User: The target is UDP-glucose 6-dehydrogenase from Bacteroidota, possibly just one domain of it: MKITIIGTGYVGLVSGTCFAEVGNAVTCVDVNAEKIEKLKKGIIPIYEPGLEAIFLSNVANKNLNFTTELLESVAWR

The starting design is a 122-residue nanobody: QVQLQESGGGLVQAGGSLRLSCAASGTTGIIVEMGWYRQAPGKERELVASIYISDDTDYADSVKGRFTISRDNAKNTVYLQMNSLKPEDTAVYYCAVLIYRPNSPEPYQRYWGQGTQVTVSS

How does it sit on the target?

Expert: The predictions give it no reliable placement. No binder here has been made or tested, so structures and outcomes alike are computed. Numbering runs sequentially along each chain, not by an antibody scheme.

User: The first round swaps the binder's Ile53 to Phe, in CDR2. Keep or toss, binding-wise?

Expert: Toss; predicted binding worsens. The binder is unsettled with either the branched chain or the larger ring, so there are no dependable contacts to compare.

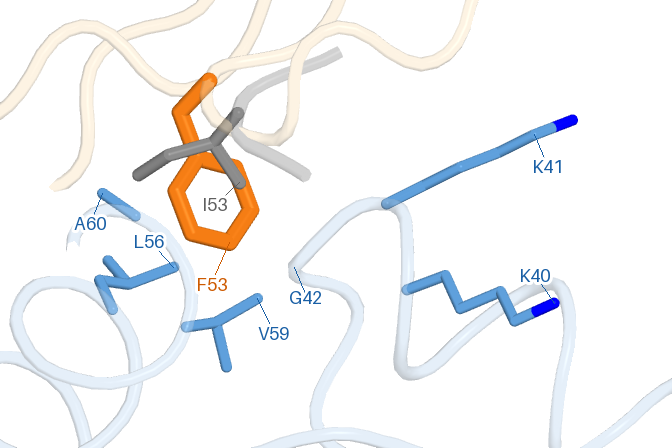
Ile53 to Phe near target Leu56, Val59 and Ala60, with the old side chain gray, the new one orange and target residues blue. In every panel, a dashed line is a polar contact in that particular model; the text follows the consensus of the predictions, so the two can differ.

User: Is Tyr52 to Gly, next door, harmful or helpful to the complex?

Expert: Harmful, by prediction. Glycine removes the side chain and loosens the backbone, but with neither version docking convincingly, the cause is unclear.

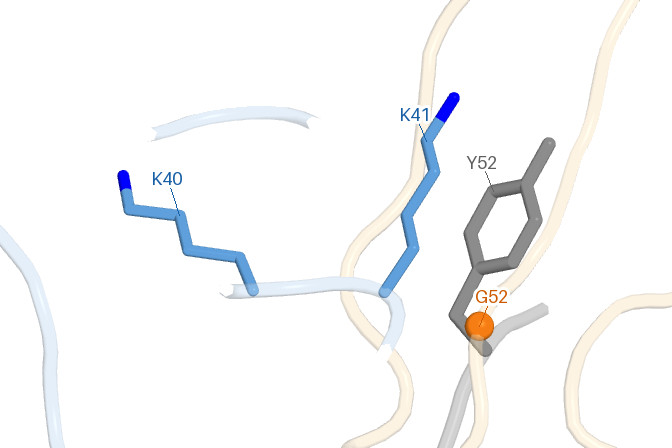
Tyr52 to Gly, with target Lys40 and Lys41.

User: What happens to binding with Ser54 to Ile, also in CDR2?

Expert: It likely goes down. A small hydroxyl group gives way to a bulky, greasy chain, and the binder still finds no definite seat.

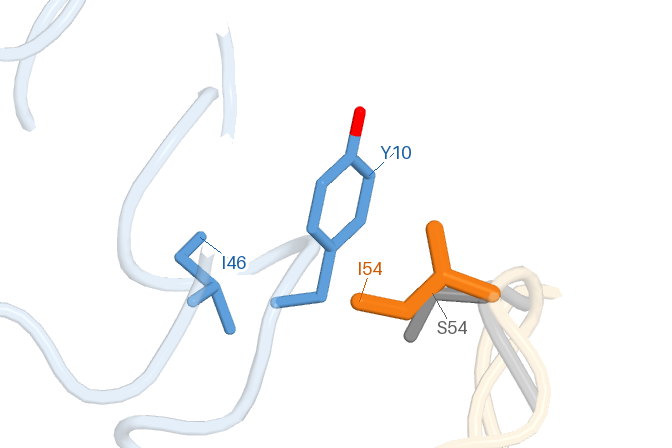
Ser54 to Ile, with the old binder laid onto the new pose, beside target Tyr10 and Ile46.

User: Tyr52 to Pro: keep or toss?

Expert: Toss; modelled binding weakens. Proline removes the aromatic ring and constrains the backbone, though the placement is too uncertain to say which matters.

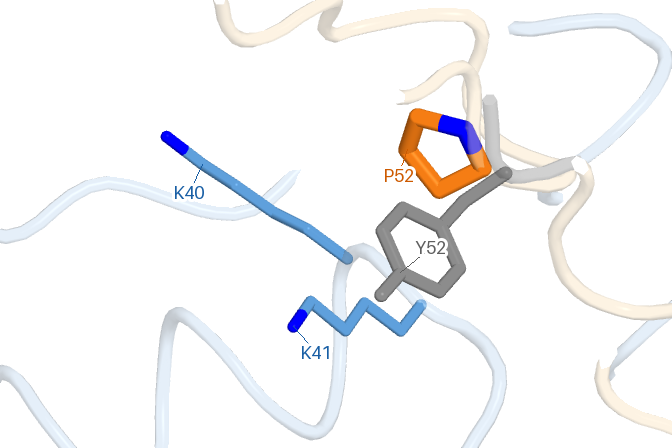
Tyr52 to Pro, with target Lys40 and Lys41.

User: Does Ser54 to Thr hurt or help?

Expert: It is predicted to hurt. Threonine keeps the hydroxyl and adds only a methyl, but the binder remains adrift, leaving no contacts to explain the drop.

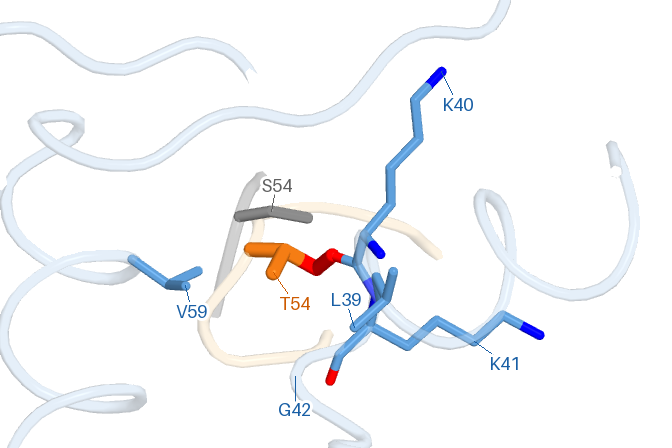
Ser54 to Thr, near target Lys40, Lys41 and Val59.

User: What does Ile53 to Val do to binding?

Expert: It likely goes up, by a lot. The previously unplaced binder now docks, with Val53 against Val59 and Ala60 on a target helix. Valine is one carbon smaller than isoleucine, so I infer that this hydrophobic patch has room for only a compact group, which fits phenylalanine's result too. This design becomes the parent.

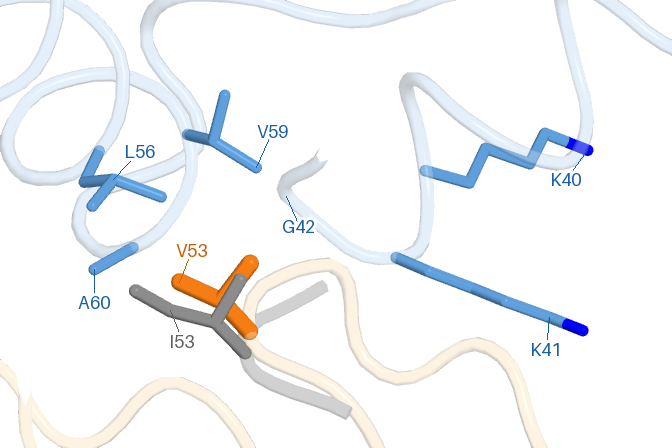
Ile53 to Val, with target Leu56, Val59 and Ala60.

User: In CDR3, Tyr100 to Asn: keep or toss?

Expert: Toss; predicted binding worsens sharply. Tyr100 lies across the target's Glu52, Ala53 and Leu56, and with asparagine the binder loses its defined position. A small amide probably cannot replace the ring's broad contact with that helix.

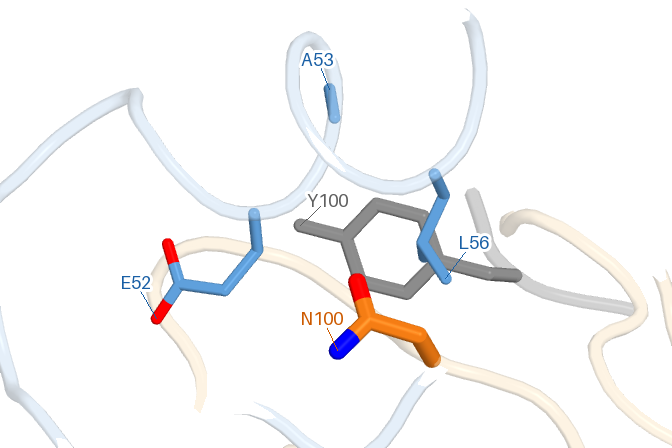
Tyr100 to Asn, with target Glu52, Ala53 and Leu56.

User: Is Pro102 to Ile, in the same loop, harmful or helpful?

Expert: Neither; it is computed to be roughly neutral. Both residues rest on the target's Ala53, suggesting that either nonpolar side chain can cover its methyl group. The parent keeps proline.

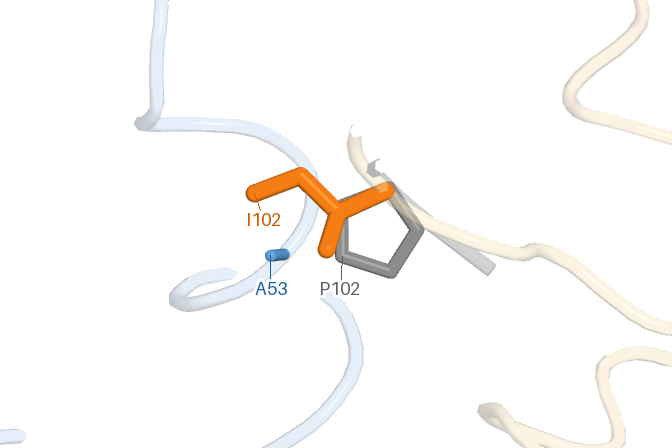
Pro102 to Ile, with target Ala53.

User: What happens to binding with Asp56 to Ser, in CDR2?

Expert: It likely goes up. Both residues lean on the target's Lys40, so the contacts alone don't explain the gain. Aspartate forms no salt bridge with that lysine, and a smaller, uncharged group may simply fit more comfortably. Ser56 joins Val53 in the parent.

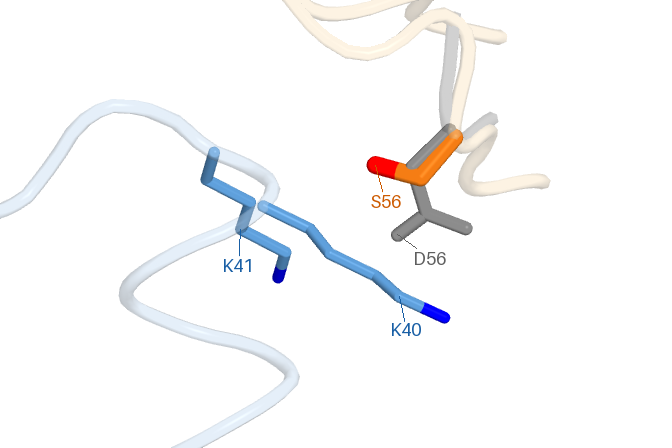
Asp56 to Ser, with target Lys40 and Lys41.

User: Ser56 to Glu: keep or toss?

Expert: Toss; expected binding falls steeply. Glutamate still touches the target's Lys40, but its longer chain brings a negative charge close to the target's Glu37. Repulsion between the two acids is a plausible cause.

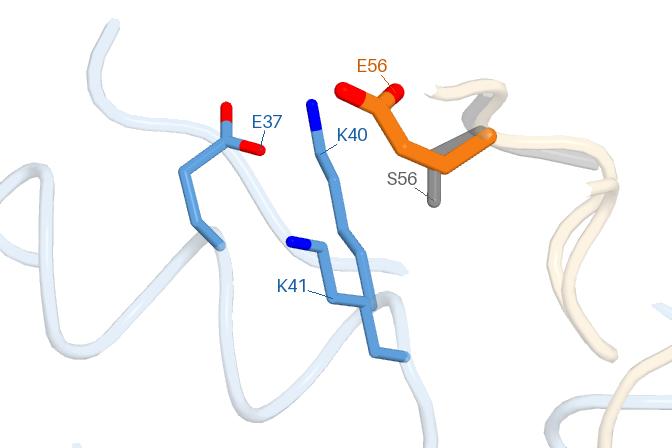
Ser56 to Glu, with target Glu37, Lys40 and Lys41.

User: With Ser56 in the parent, is Tyr100 to Asn harmful or helpful?

Expert: Very harmful, the predictions say. The binder stays docked this time, but of the ring's three target partners, asparagine keeps only Leu56, letting go of Glu52 and Ala53. The improved CDR2 apparently cannot make up for that.

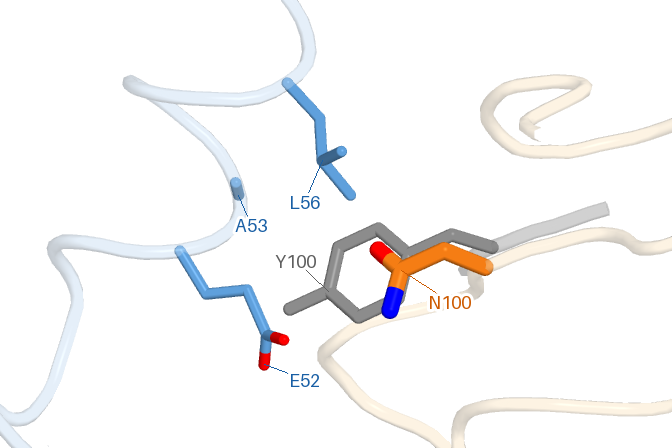
Tyr100 to Asn in the Ser56 parent, with target Glu52, Ala53 and Leu56.

User: How does binding respond to Ser56 to Asn?

Expert: It likely drops a long way. Serine sits against the target's Lys40, whereas the asparagine variant has no trustworthy placement. Asparagine is neutral, so charge cannot be the whole story here. Serine is the smallest residue tried at this position, which suggests that size counts too.

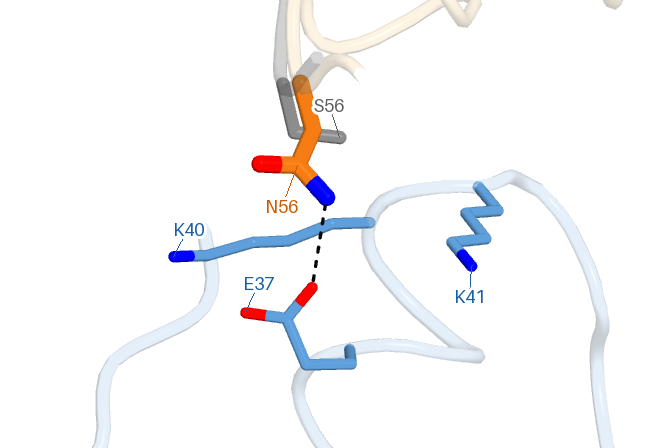
Ser56 to Asn, with target Glu37, Lys40 and Lys41.

User: In CDR3, Tyr108 to Ala: keep or toss?

Expert: Toss; modelled binding gets much worse. Tyr108 presses against the target's Glu52 and hydrogen-bonds to it, while alanine makes no lasting contact with the target. The position seems to need reach and a polar tip.

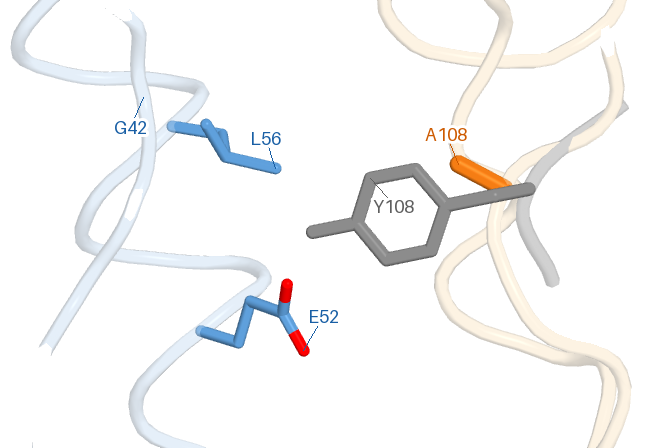
Tyr108 to Ala, with target Gly42, Glu52 and Leu56.

User: Would Tyr108 to Arg harm or help the complex?

Expert: It is predicted to help. Tyrosine's hydrogen bond and packing with the target's Glu52 give way to a salt bridge, and arginine also hydrogen-bonds to the backbone of Gly42 in a target loop. Its long chain and positive, donor-rich tip appear to suit both partners. Arg108 is carried into the parent.

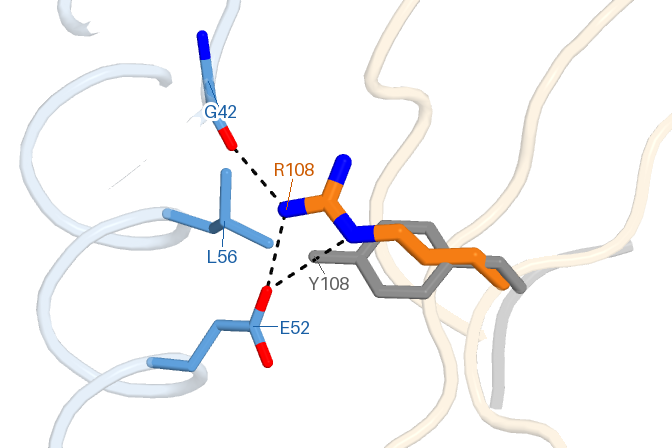
Tyr108 to Arg, with target Gly42, Glu52 and Leu56.

User: What happens to binding in the Tyr100 to Val variant?

Expert: It likely goes far down. Valine holds on to the target's Leu56 but loses Glu52 and Ala53. Elsewhere, the binder's Ile30 comes off target Ser57, and its Arg108 loses the bond to Gly42. Being hydrophobic is apparently not enough, and the large ring may also position the surrounding loops.

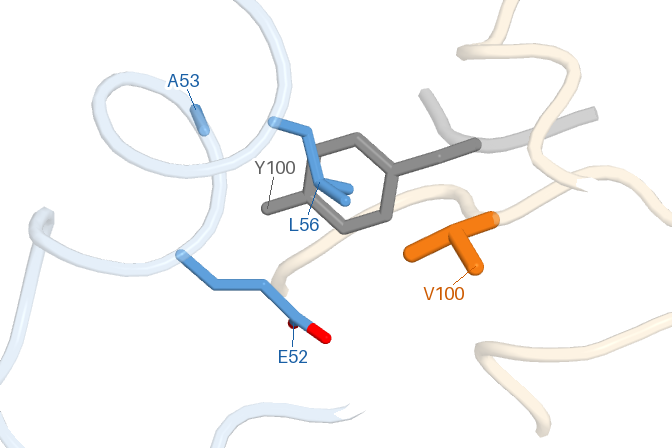
Tyr100 to Val, with target Glu52, Ala53 and Leu56.

User: Tyr52 to Gln: keep or toss?

Expert: Toss; predicted binding is much weaker. Both side chains touch the target's Lys41, so the contacts don't account for the difference. A flat ring may support lysine's long chain better than a flexible amide does.

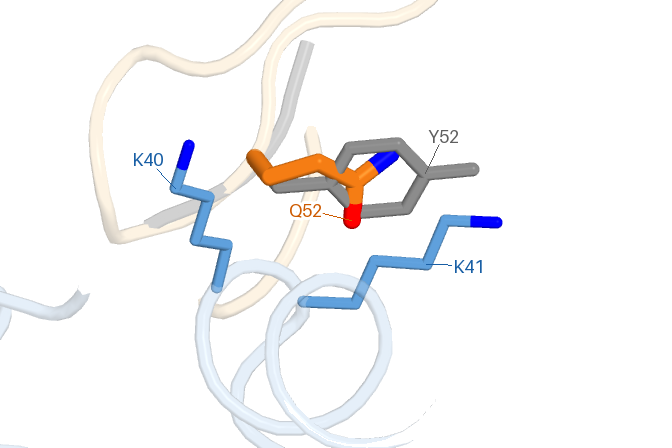
Tyr52 to Gln, with target Lys40 and Lys41.

User: Is Tyr100 to Arg harmful or helpful?

Expert: Harmful, as modelled, though less so than asparagine or valine. Arginine keeps the target's Leu56 and forms a salt bridge with Glu52, but gives up the ring's packing on Glu52 and Ala53. The charge pair seems only partial compensation for that lost surface.

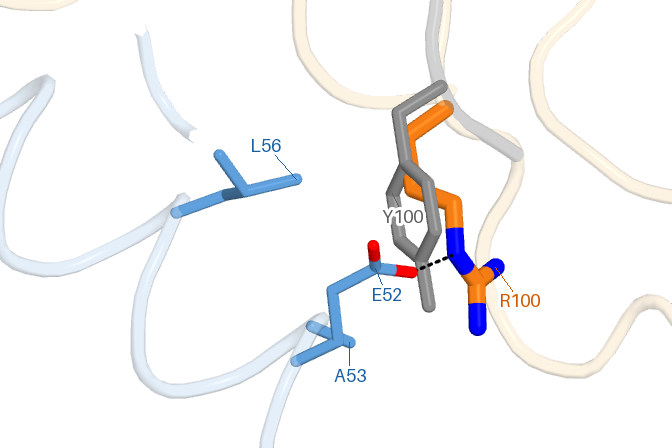
Tyr100 to Arg, with target Glu52, Ala53 and Leu56.

User: Where does binding go with Tyr52 to Leu?

Expert: Likely down, and substantially. Tyrosine lies against the target's Lys41, but with leucine the binder no longer settles anywhere convincing. Since polar glutamine also fares badly, tyrosine's aromatic shape, perhaps along with its hydroxyl, may be what counts.

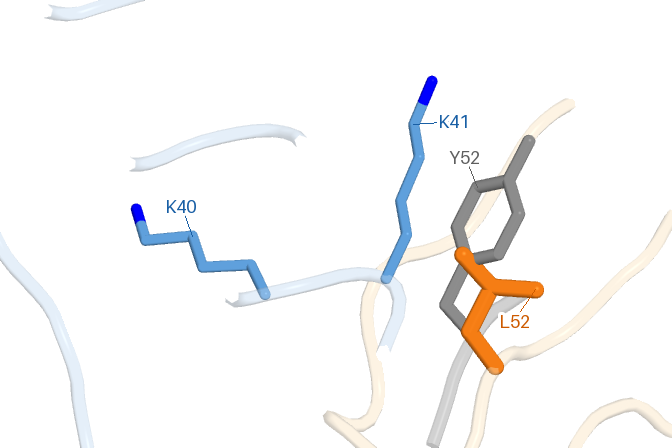
Tyr52 to Leu, with target Lys40 and Lys41.

User: Val53 to Thr: keep or toss?

Expert: Toss; computed binding worsens greatly. Threonine retains valine's contacts with target Val59 and Ala60, and even adds a backbone hydrogen bond to target Lys62. The two side chains are nearly the same shape, so the likely cost is placing a hydroxyl against a nonpolar patch.

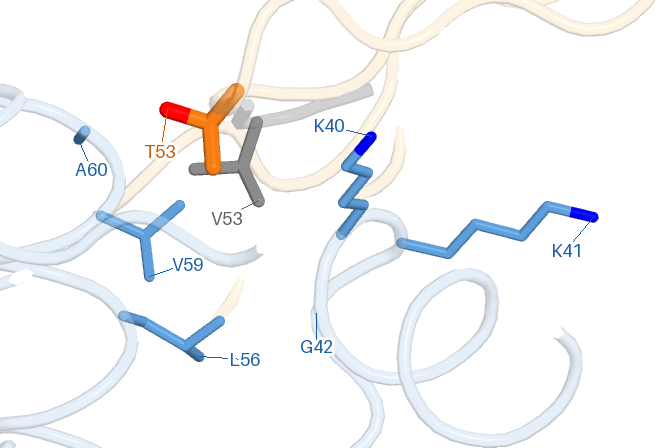
Val53 to Thr, with target Leu56, Val59 and Ala60.

User: Which design comes out best overall?

Expert: The parent carrying Ile53 to Val, Asp56 to Ser and Tyr108 to Arg. It has a confidently modelled interface and is predicted to bind far better than the start.

Its sequence is: QVQLQESGGGLVQAGGSLRLSCAASGTTGIIVEMGWYRQAPGKERELVASIYVSDSTDYADSVKGRFTISRDNAKNTVYLQMNSLKPEDTAVYYCAVLIYRPNSPEPRQRYWGQGTQVTVSS

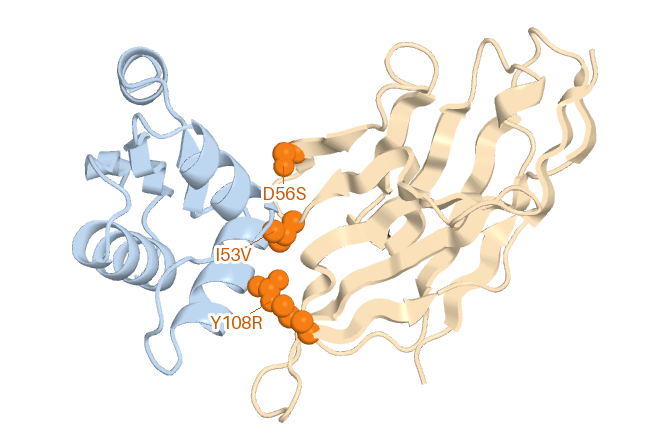
The whole final complex, with the target pale blue, the binder pale orange and the side chains that differ from the start as orange spheres.

User: So what does this target want from a binder?

Expert: The predictions favor nonpolar cover for the target helix running from Glu52 to Ala60. That means a compact hydrophobic residue at binder position 53, against Val59 and Ala60, and a broad tyrosine ring at 100, across Glu52, Ala53 and Leu56. Position 102 accepts proline or isoleucine. In CDR1, Ile30 and Val32 also cover target Leu56, though neither is varied.

Around that patch, they favor tyrosine at binder position 52 against target Lys41, a small serine at 56 beside target Lys40, and arginine at 108 reaching target Glu52 and Gly42. The binder's Ser54 hydrogen-bonds to the target's Lys40 backbone and, through a backbone bond, to Lys62. Its Asp55 and Asp58, also unvaried, form salt bridges with target Lys62 and Lys41, respectively.

On the binder, the predictions argue against extra bulk or a hydroxyl at 53, larger or acidic residues at 56, losing the ring at 52 or 100, and cutting 108 short. A new hydrogen bond or salt bridge does not by itself improve predicted binding, because the side chain must also suit the surface beneath it.